The target was a DUF1493 family protein from the FCB group of bacteria. Its site was a largely helical, aromatic surface with charged edges.

Target sequence: MRMVMTIATRLEFARQLDKLRNSDISIDEFEEEYFSLTKGMKKDDLDLLLIQDIFFQVWHLYDDFSDDYLQIDEEINSDINRYICFLASNKKCEWPILEGILTTFLTFFTFGYYNKIRRKQLKKFGDLNAWPFISIQEYQNCREKNCREKNEGKE

Starting design, an 84-residue minibinder: GYREKAEKAADYALEIANQPDAREELRETARIFYDMFKELLDRGASDEEFRKLIYEFRAFLFILLWYFDDFDDDKIIDMILALQ

Computed backbone of the complex, before any changes:
């Protein structure tokens, strides 16, 4: 009947990230496409929660500028490569959900302080530089597997 | 312009602050945003000051959408998009 939409949704969001970093879509268009993609998804869908988290991290990247397009540097491009690699895999996110701390800090604190607390709590679970992978090794394994599959499948 | 968006954001903040069945903590945060927007509007703040506050308010709206069920999702999404 219909395909499993969760895998297709991850791949579509990865395409949106690629378009954003290549300046093929604007920041406003990226937000519009995000809402279009995620509307109607179940709130407890683990792929939705992953996509929300990645979107929020990317949203941070354009918070200080009145630019129409995402400004890319080496670190941002590296982060986006890692996000796309994870989305294109069938891996489940292993990072915990921090719902309680969000409620407390959003009621009384600025967005910048929220990020500091989030990072402090997540460091207990894994290598935050590898996020959304739990470790750098997991990221490297995924990159190597994706490279082999691309070479075997086509060219 | 940014002043018009700030006026709109202040209206949204007040609407959120006045929703009686929403949790008090969220309403209080929205009231703080309203007061901050009114302060900027009253003194004729710069476009950059407006932009920065609108950015923080949009972040608050995303958080309401994603982590709280006190508000209608479609309404919050409409607010986010209106403030682009």
């Amino acid at each position: 009947m219909r395909m499993v939409m969760t895998i297709a949704t991850r791949l579509e969001f990865a395409r949106q990230l690629d378009k954003l970093r290549n300046s093929d879509i604007s920041i406003d268009e990226f937000e519009e496409e995000y809402f279009s993609l995620t509307k109607g998804m179940k709130k407890d869908d683990l792929d939705l929660l992953l996509i929300q988290d990645i979107f929020f991290q990317v949203w941070h990247l354009y918070d200080d500028f009145s630019d129409d397009y995402l400004q890319i540097d080496e670190e941002i491009n590296s982060d986006i490569n890692r996000y796309i690699c994870f989305l294109a895999s069938n891996k489940k996110c292993e990072w915990p959900i921090l719902e309680g701390i969000l409620t407390t800090f959003l009621t009384f604190f600025t967005f910048g302080y929220y990020n500091k607390i989030r990072r402090k709590q997540l460091k207990k679970f894994g290598d935050l530089n590898a996020w959304p992978f739990i470790s750098i090794q997991e990221y490297q394994n995924c990159r190597e597997k994706n490279c082999r599959e691309k070479n075997e499948g086509k060219e | 312009g940014y002043r018009e968006k700030a006026e709109k954001a202040a209206d949204y903040a007040l609407e959120i602050a006045n929703q009686p069945d929403a949790r008090e903590e969220l309403r209080e945060t929205a009231r703080i945003f309203y007061d901050m927007f009114k302060e900027l509007l009253d003194r004729g703040a710069s476009d950059e000051e407006f932009r920065k506050l609108i950015y923080e308010f949009r972040a608050f709206l995303f958080i309401l959408l994603w982590y709280f069920d006190d508000f209608d999702d479609d309404k919050i999404i409409d607010m986010i998009l209106a403030l682009q």

The binder's third helix lay across target F35, F55, F56, W59 and F111, while its fourth also covered F35. All structures and binding effects described here were computed, and none were measured. Each mutant was made from, and compared with, the parent sequence, meaning the best design up to that point.

## Mutant 1: Q84R

In the Q84R variant, the predicted interaction with the target was strengthened. The binder's terminal glutamine had hydrogen-bonded to target E31 and the D28 backbone. Arginine instead formed a salt bridge with D28, rested against I27 and D64, and hydrogen-bonded to the D64 and D67 backbones. Its length and positive charge probably suited this acidic patch. This mutant became the parent sequence.

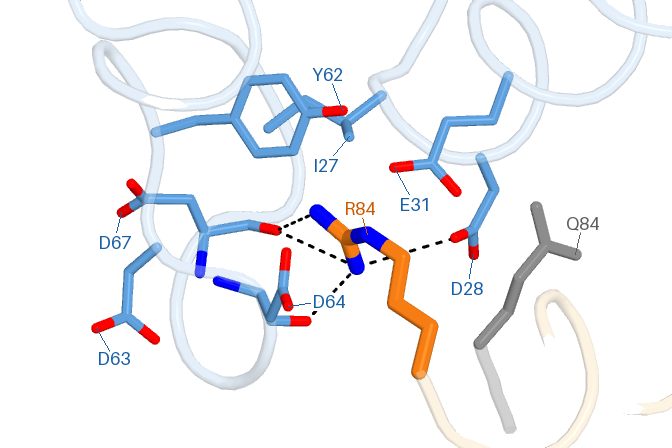
Q84R, with the old side chain gray, the new one orange and target residues blue, including I27, D28, D64 and D67. Only one of the repeated predictions is pictured each time, with dashes for its possible hydrogen bonds; some don't hold up in repeat predictions, and the text doesn't count them.

## Mutant 2: E25K/I32F/R58Y/I80L

With E25K/I32F/R58Y/I80L, the binder was expected to bind far less tightly. Binder R58 had paired with target E31 and D64, and binder I32 and I80 had touched target F109 and F35, respectively. Losing the arginine's charge may have hurt, but no reliable complex emerged and no substitution could be singled out.

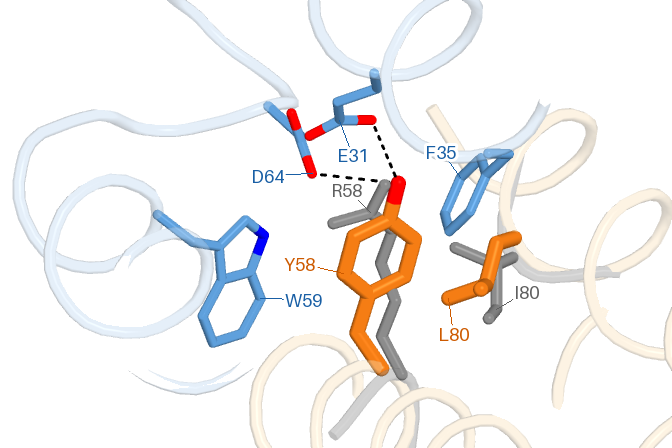
R58Y and I80L with target E31, F35, W59 and D64.

## Mutant 3: E56H/R84K

Modelling suggested that E56H/R84K severely hindered recognition of the target. Binder K84 still touched target I27 but lacked arginine's salt bridge and backbone hydrogen bonds. Binder H56 met target F108, giving up glutamate's hydrogen bond to the target F111 backbone. Either loss could have contributed.

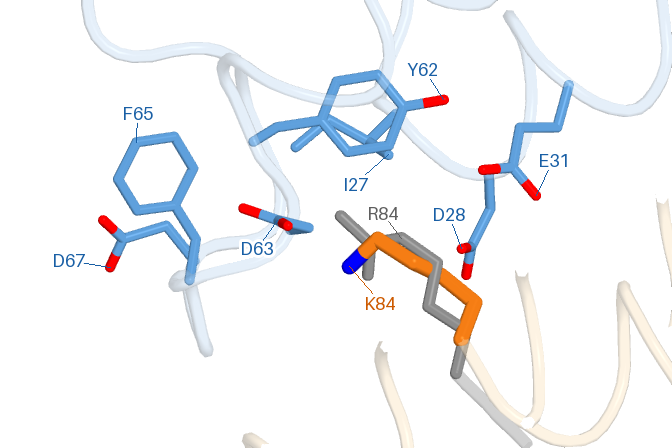
R84K among target I27, D28, E31 and D67.

## Mutant 4: K5V/D73K

Following K5V/D73K, the modelled complex showed impaired binding. Binder D73 had formed a salt bridge with target K43, whereas lysine put like charges together. That repulsion plausibly outweighed the gains, which included binder V5 against target F65 and a salt bridge from binder D69 to target K43.

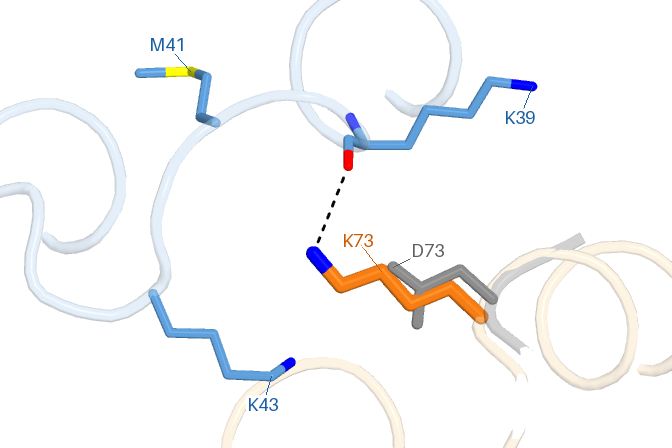
D73K beside target K39, M41 and K43.

## Mutant 5: R58D/D73S

Predicted affinity after R58D/D73S turned out much lower. The binder could not be placed with confidence, but both original residues had made salt bridges. Aspartate would presumably repel target E31 and D64, while serine had no charge to offer target K43.

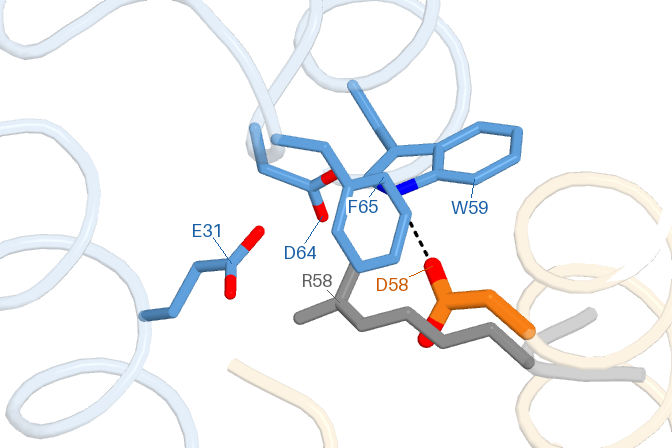
R58D with target E31, W59, D64 and F65.

## Mutant 6: Y2E/F62Y/D74N/L83P

Y2E/F62Y/D74N/L83P was computed to be a much worse binder. Binder F62 had nestled among target F35, F55 and W59, and binder D74 had paired with target K39. A buried hydroxyl, a lost charge or a helix disrupted by proline were all possible causes, with no dependable structure to distinguish them.

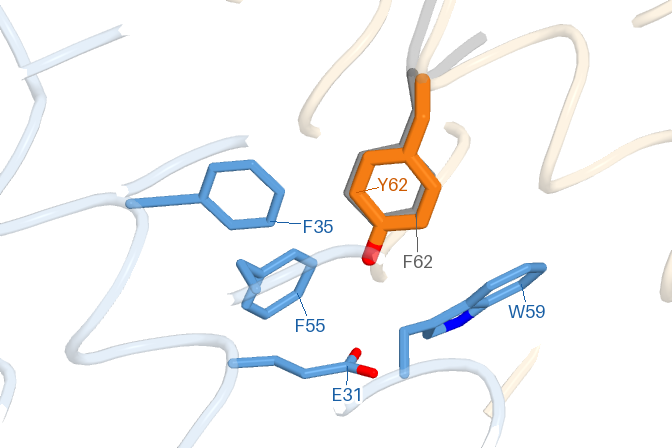
F62Y amid target E31, F35, F55 and W59.

## Mutant 7: R51H/R84A

In the R51H/R84A variant, the predicted interaction was greatly weakened. Binder A84 hardly reached the acidic patch, and binder H51 made a hydrogen bond to target D63 where arginine had made a salt bridge. Both substitutions removed positive charge facing target acids, a likely source of the decline.

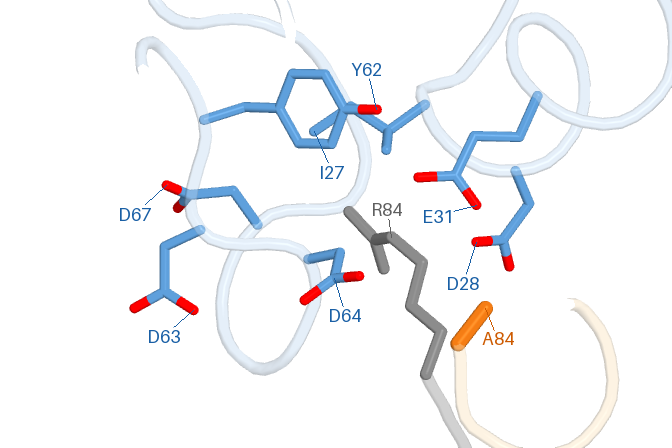
R84A near target D28, E31, D64 and D67.

## Mutant 8: F33S/R58K/A59P/R84L

With F33S/R58K/A59P/R84L, much looser binding was expected. Binder L84 lacked arginine's polar contacts, binder K58 paired with target E31 but no longer D64, and binder S33 only grazed target F109. Proline may also have strained the binder's third helix, though these effects could not be separated.

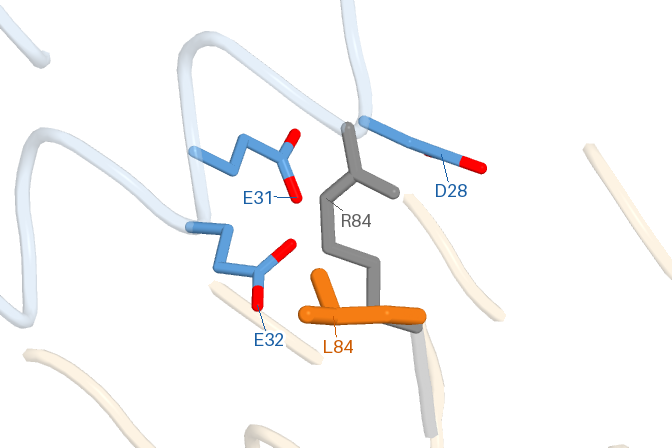
R84L near target D28, E31 and E32, with the old binder laid onto the new pose.

## Mutant 9: Y2E

Modelling suggested that Y2E alone hindered recognition. Both tyrosine and glutamate lay against target F65, so the contact itself survived. A charged carboxylate was presumably a poorer neighbour for that nonpolar ring.

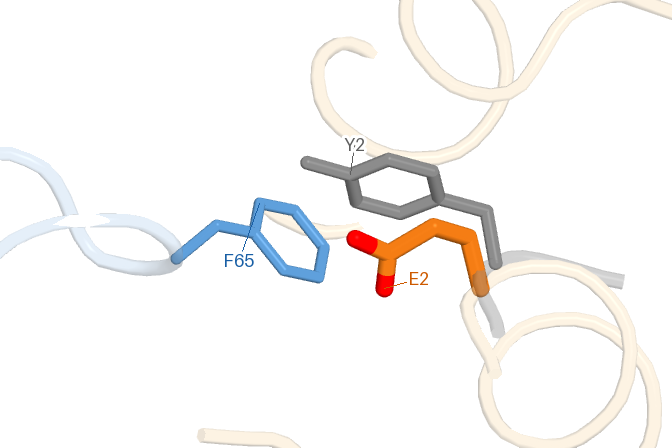
Y2E beside target F65.

## Mutant 10: Y2M

Following Y2M, the modelled complex showed essentially unchanged binding. Methionine took over tyrosine's contact with target F65, suggesting that nonpolar surface sufficed here without an aromatic ring. The parent sequence kept Y2.

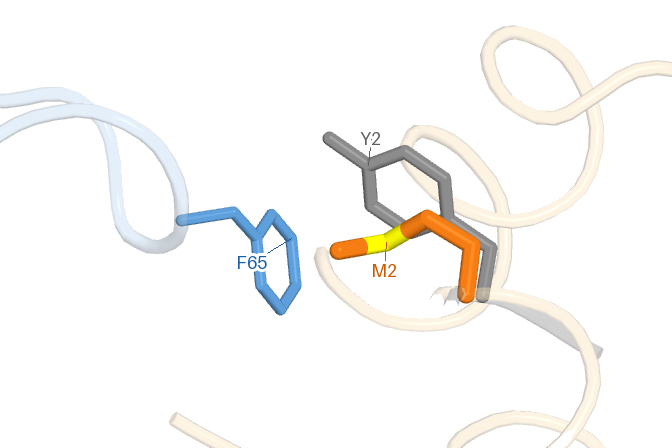
Y2M beside target F65.

## Mutant 11: I77N

Predicted affinity after I77N turned out far lower. Both side chains touched target F35, so the contacts alone did not explain the drop. Asparagine probably made a poor hydrophobic cover for the ring, and it also favors helices less than isoleucine does.

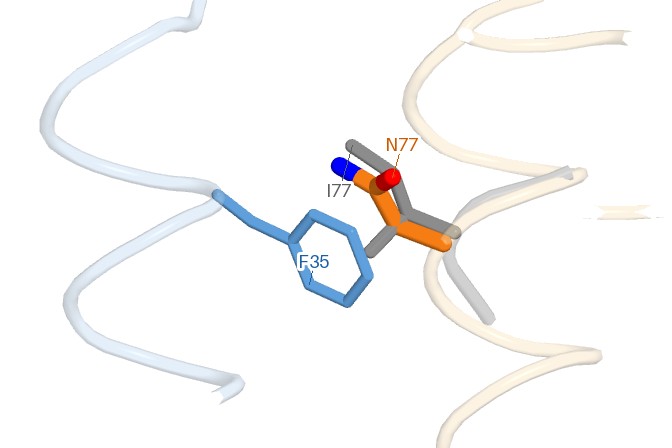
I77N against target F35.

## Mutant 12: R51Y/Y55W/R58K/W66Y

R51Y/Y55W/R58K/W66Y was predicted to make a far poorer binder. Binder Y51 lost the salt bridge to target D63, and binder K58 the one to target E31. Binder Y66 retained a hydrogen bond to target Y34 but left target F55, while binder W55 added contact with target H60. The lost charge pairs offered one plausible explanation.

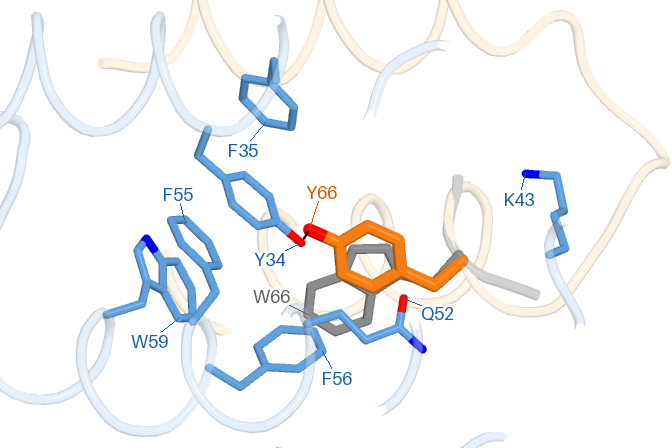
W66Y among target Y34, Q52, F55 and F56.

## Mutant 13: Y67H/F68Q

In the Y67H/F68Q variant, the computed interaction was strengthened. Binder residue 67 shifted from target L102 to I101, while binder residue 68 remained peripheral. Binder L26, T29 and M36 gained contacts with target L102, L106 and F109, respectively, so the benefit may have come from closer seating of the binder's second helix. Both substitutions entered the parent sequence.

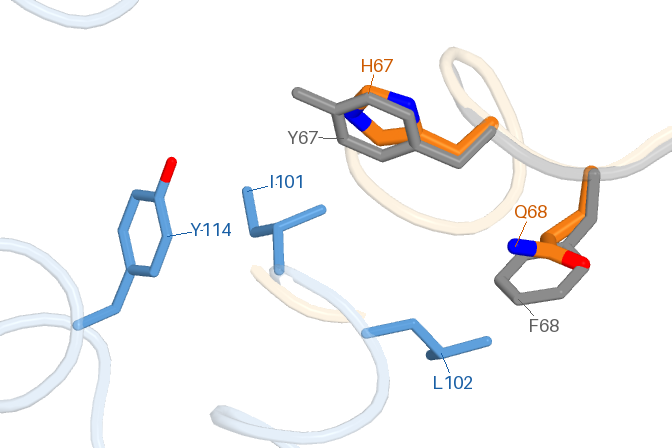
Y67H/F68Q with target I101, L102 and Y114.

## Mutant 14: L65A

With L65A, the binder was expected to bind less tightly. Its backbone hydrogen bond to target K43 survived, but alanine no longer reached target F35. Neighbouring binder W66 also lost its hydrogen bond to target Y34 and contact with target F55, suggesting that leucine's bulk supported the surrounding packing.

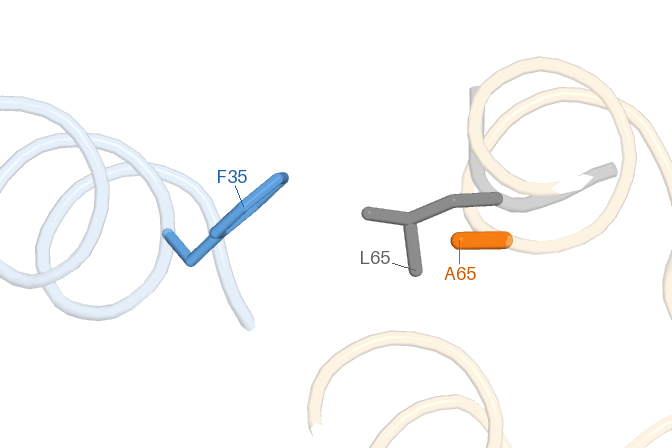
L65A beside target F35.

## Mutant 15: M36K/A59F/W66F/Q68F

Modelling suggested that M36K/A59F/W66F/Q68F enhanced recognition. Where binder A59 had touched target W59, F105 and F111, phenylalanine spanned F56, W59, L102, T110, F111 and Y114, apparently filling a hydrophobic pocket. Binder F66 gave up the hydrogen bond to target Y34 but gained contact with F35. The restored binder F68 met target T103 and L106 and made a backbone hydrogen bond to K43, while binder K36 lost methionine's contact with target F109. All four passed into the parent sequence, their individual shares unresolved.

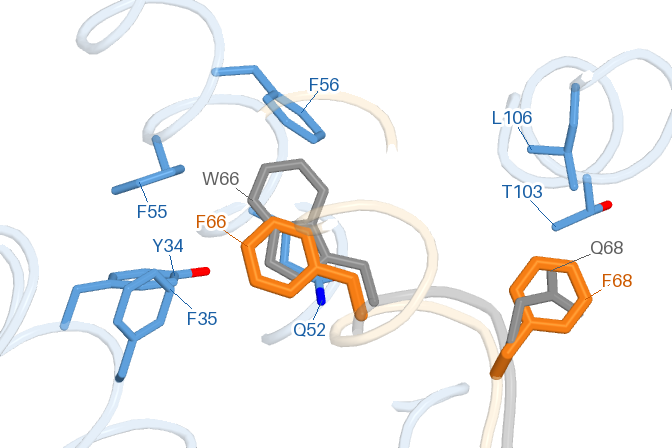
W66F and Q68F with target Y34, F35, F56, T103 and L106.

## Mutant 16: F59L

Following F59L, the modelled complex showed sharply impaired binding. Leucine touched target W59, F105 and F111, as alanine had, but missed F56, L102, T110 and Y114. Binder E56 also lost its hydrogen bond to the target F111 backbone. In this background, the pocket appeared to need phenylalanine's size and flat shape.

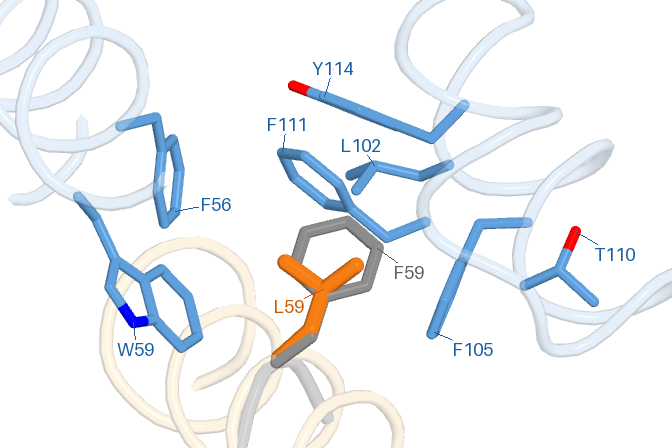
F59L among target F56, W59, L102, F111 and Y114.

## The final design

Mutant 15 was the best overall and was predicted to bind far better than the starting design. It carried M36K/A59F/W66F/Y67H/Q84R, position 68 having returned to phenylalanine.

Final sequence: GYREKAEKAADYALEIANQPDAREELRETARIFYDKFKELLDRGASDEEFRKLIYEFRFFLFILLFHFDDFDDDKIIDMILALR

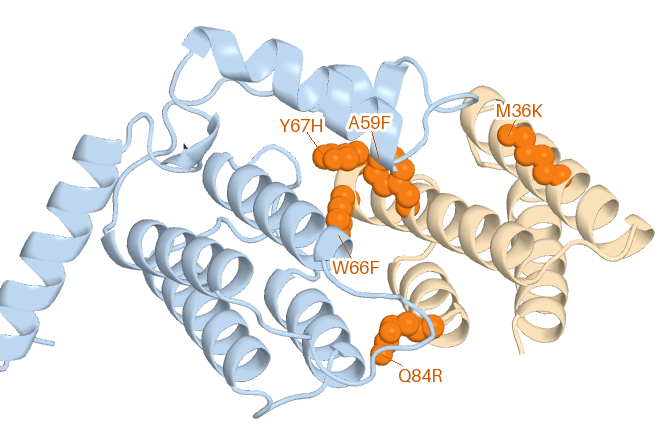
The final complex, with the target pale blue, the binder pale orange and side chains that differ from the start as orange spheres.

## What the target wanted

The predictions favored a hydrophobic centre, with binder F59, F62 and F66 against the target's aromatic surface and binder L65 and I77 covering target F35. Single substitutions supported a large aromatic side chain at binder position 59, bulky nonpolar ones at 65 and 77, and either tyrosine or methionine at 2.

Around that centre, they favored complementary charge, most clearly binder R84, which engaged both target D28 and the nearby loop backbone. Evidence from combined substitutions also argued for keeping binder R51 and R58 opposite target D63, E31 and D64, and binder D73 opposite target K43.

The predictions disfavored shrinking the nonpolar anchors or making them polar. Less certainly, because other substitutions came with them, they also disfavored facing like charges, lysine in place of interface arginines, and proline in the contacting helices.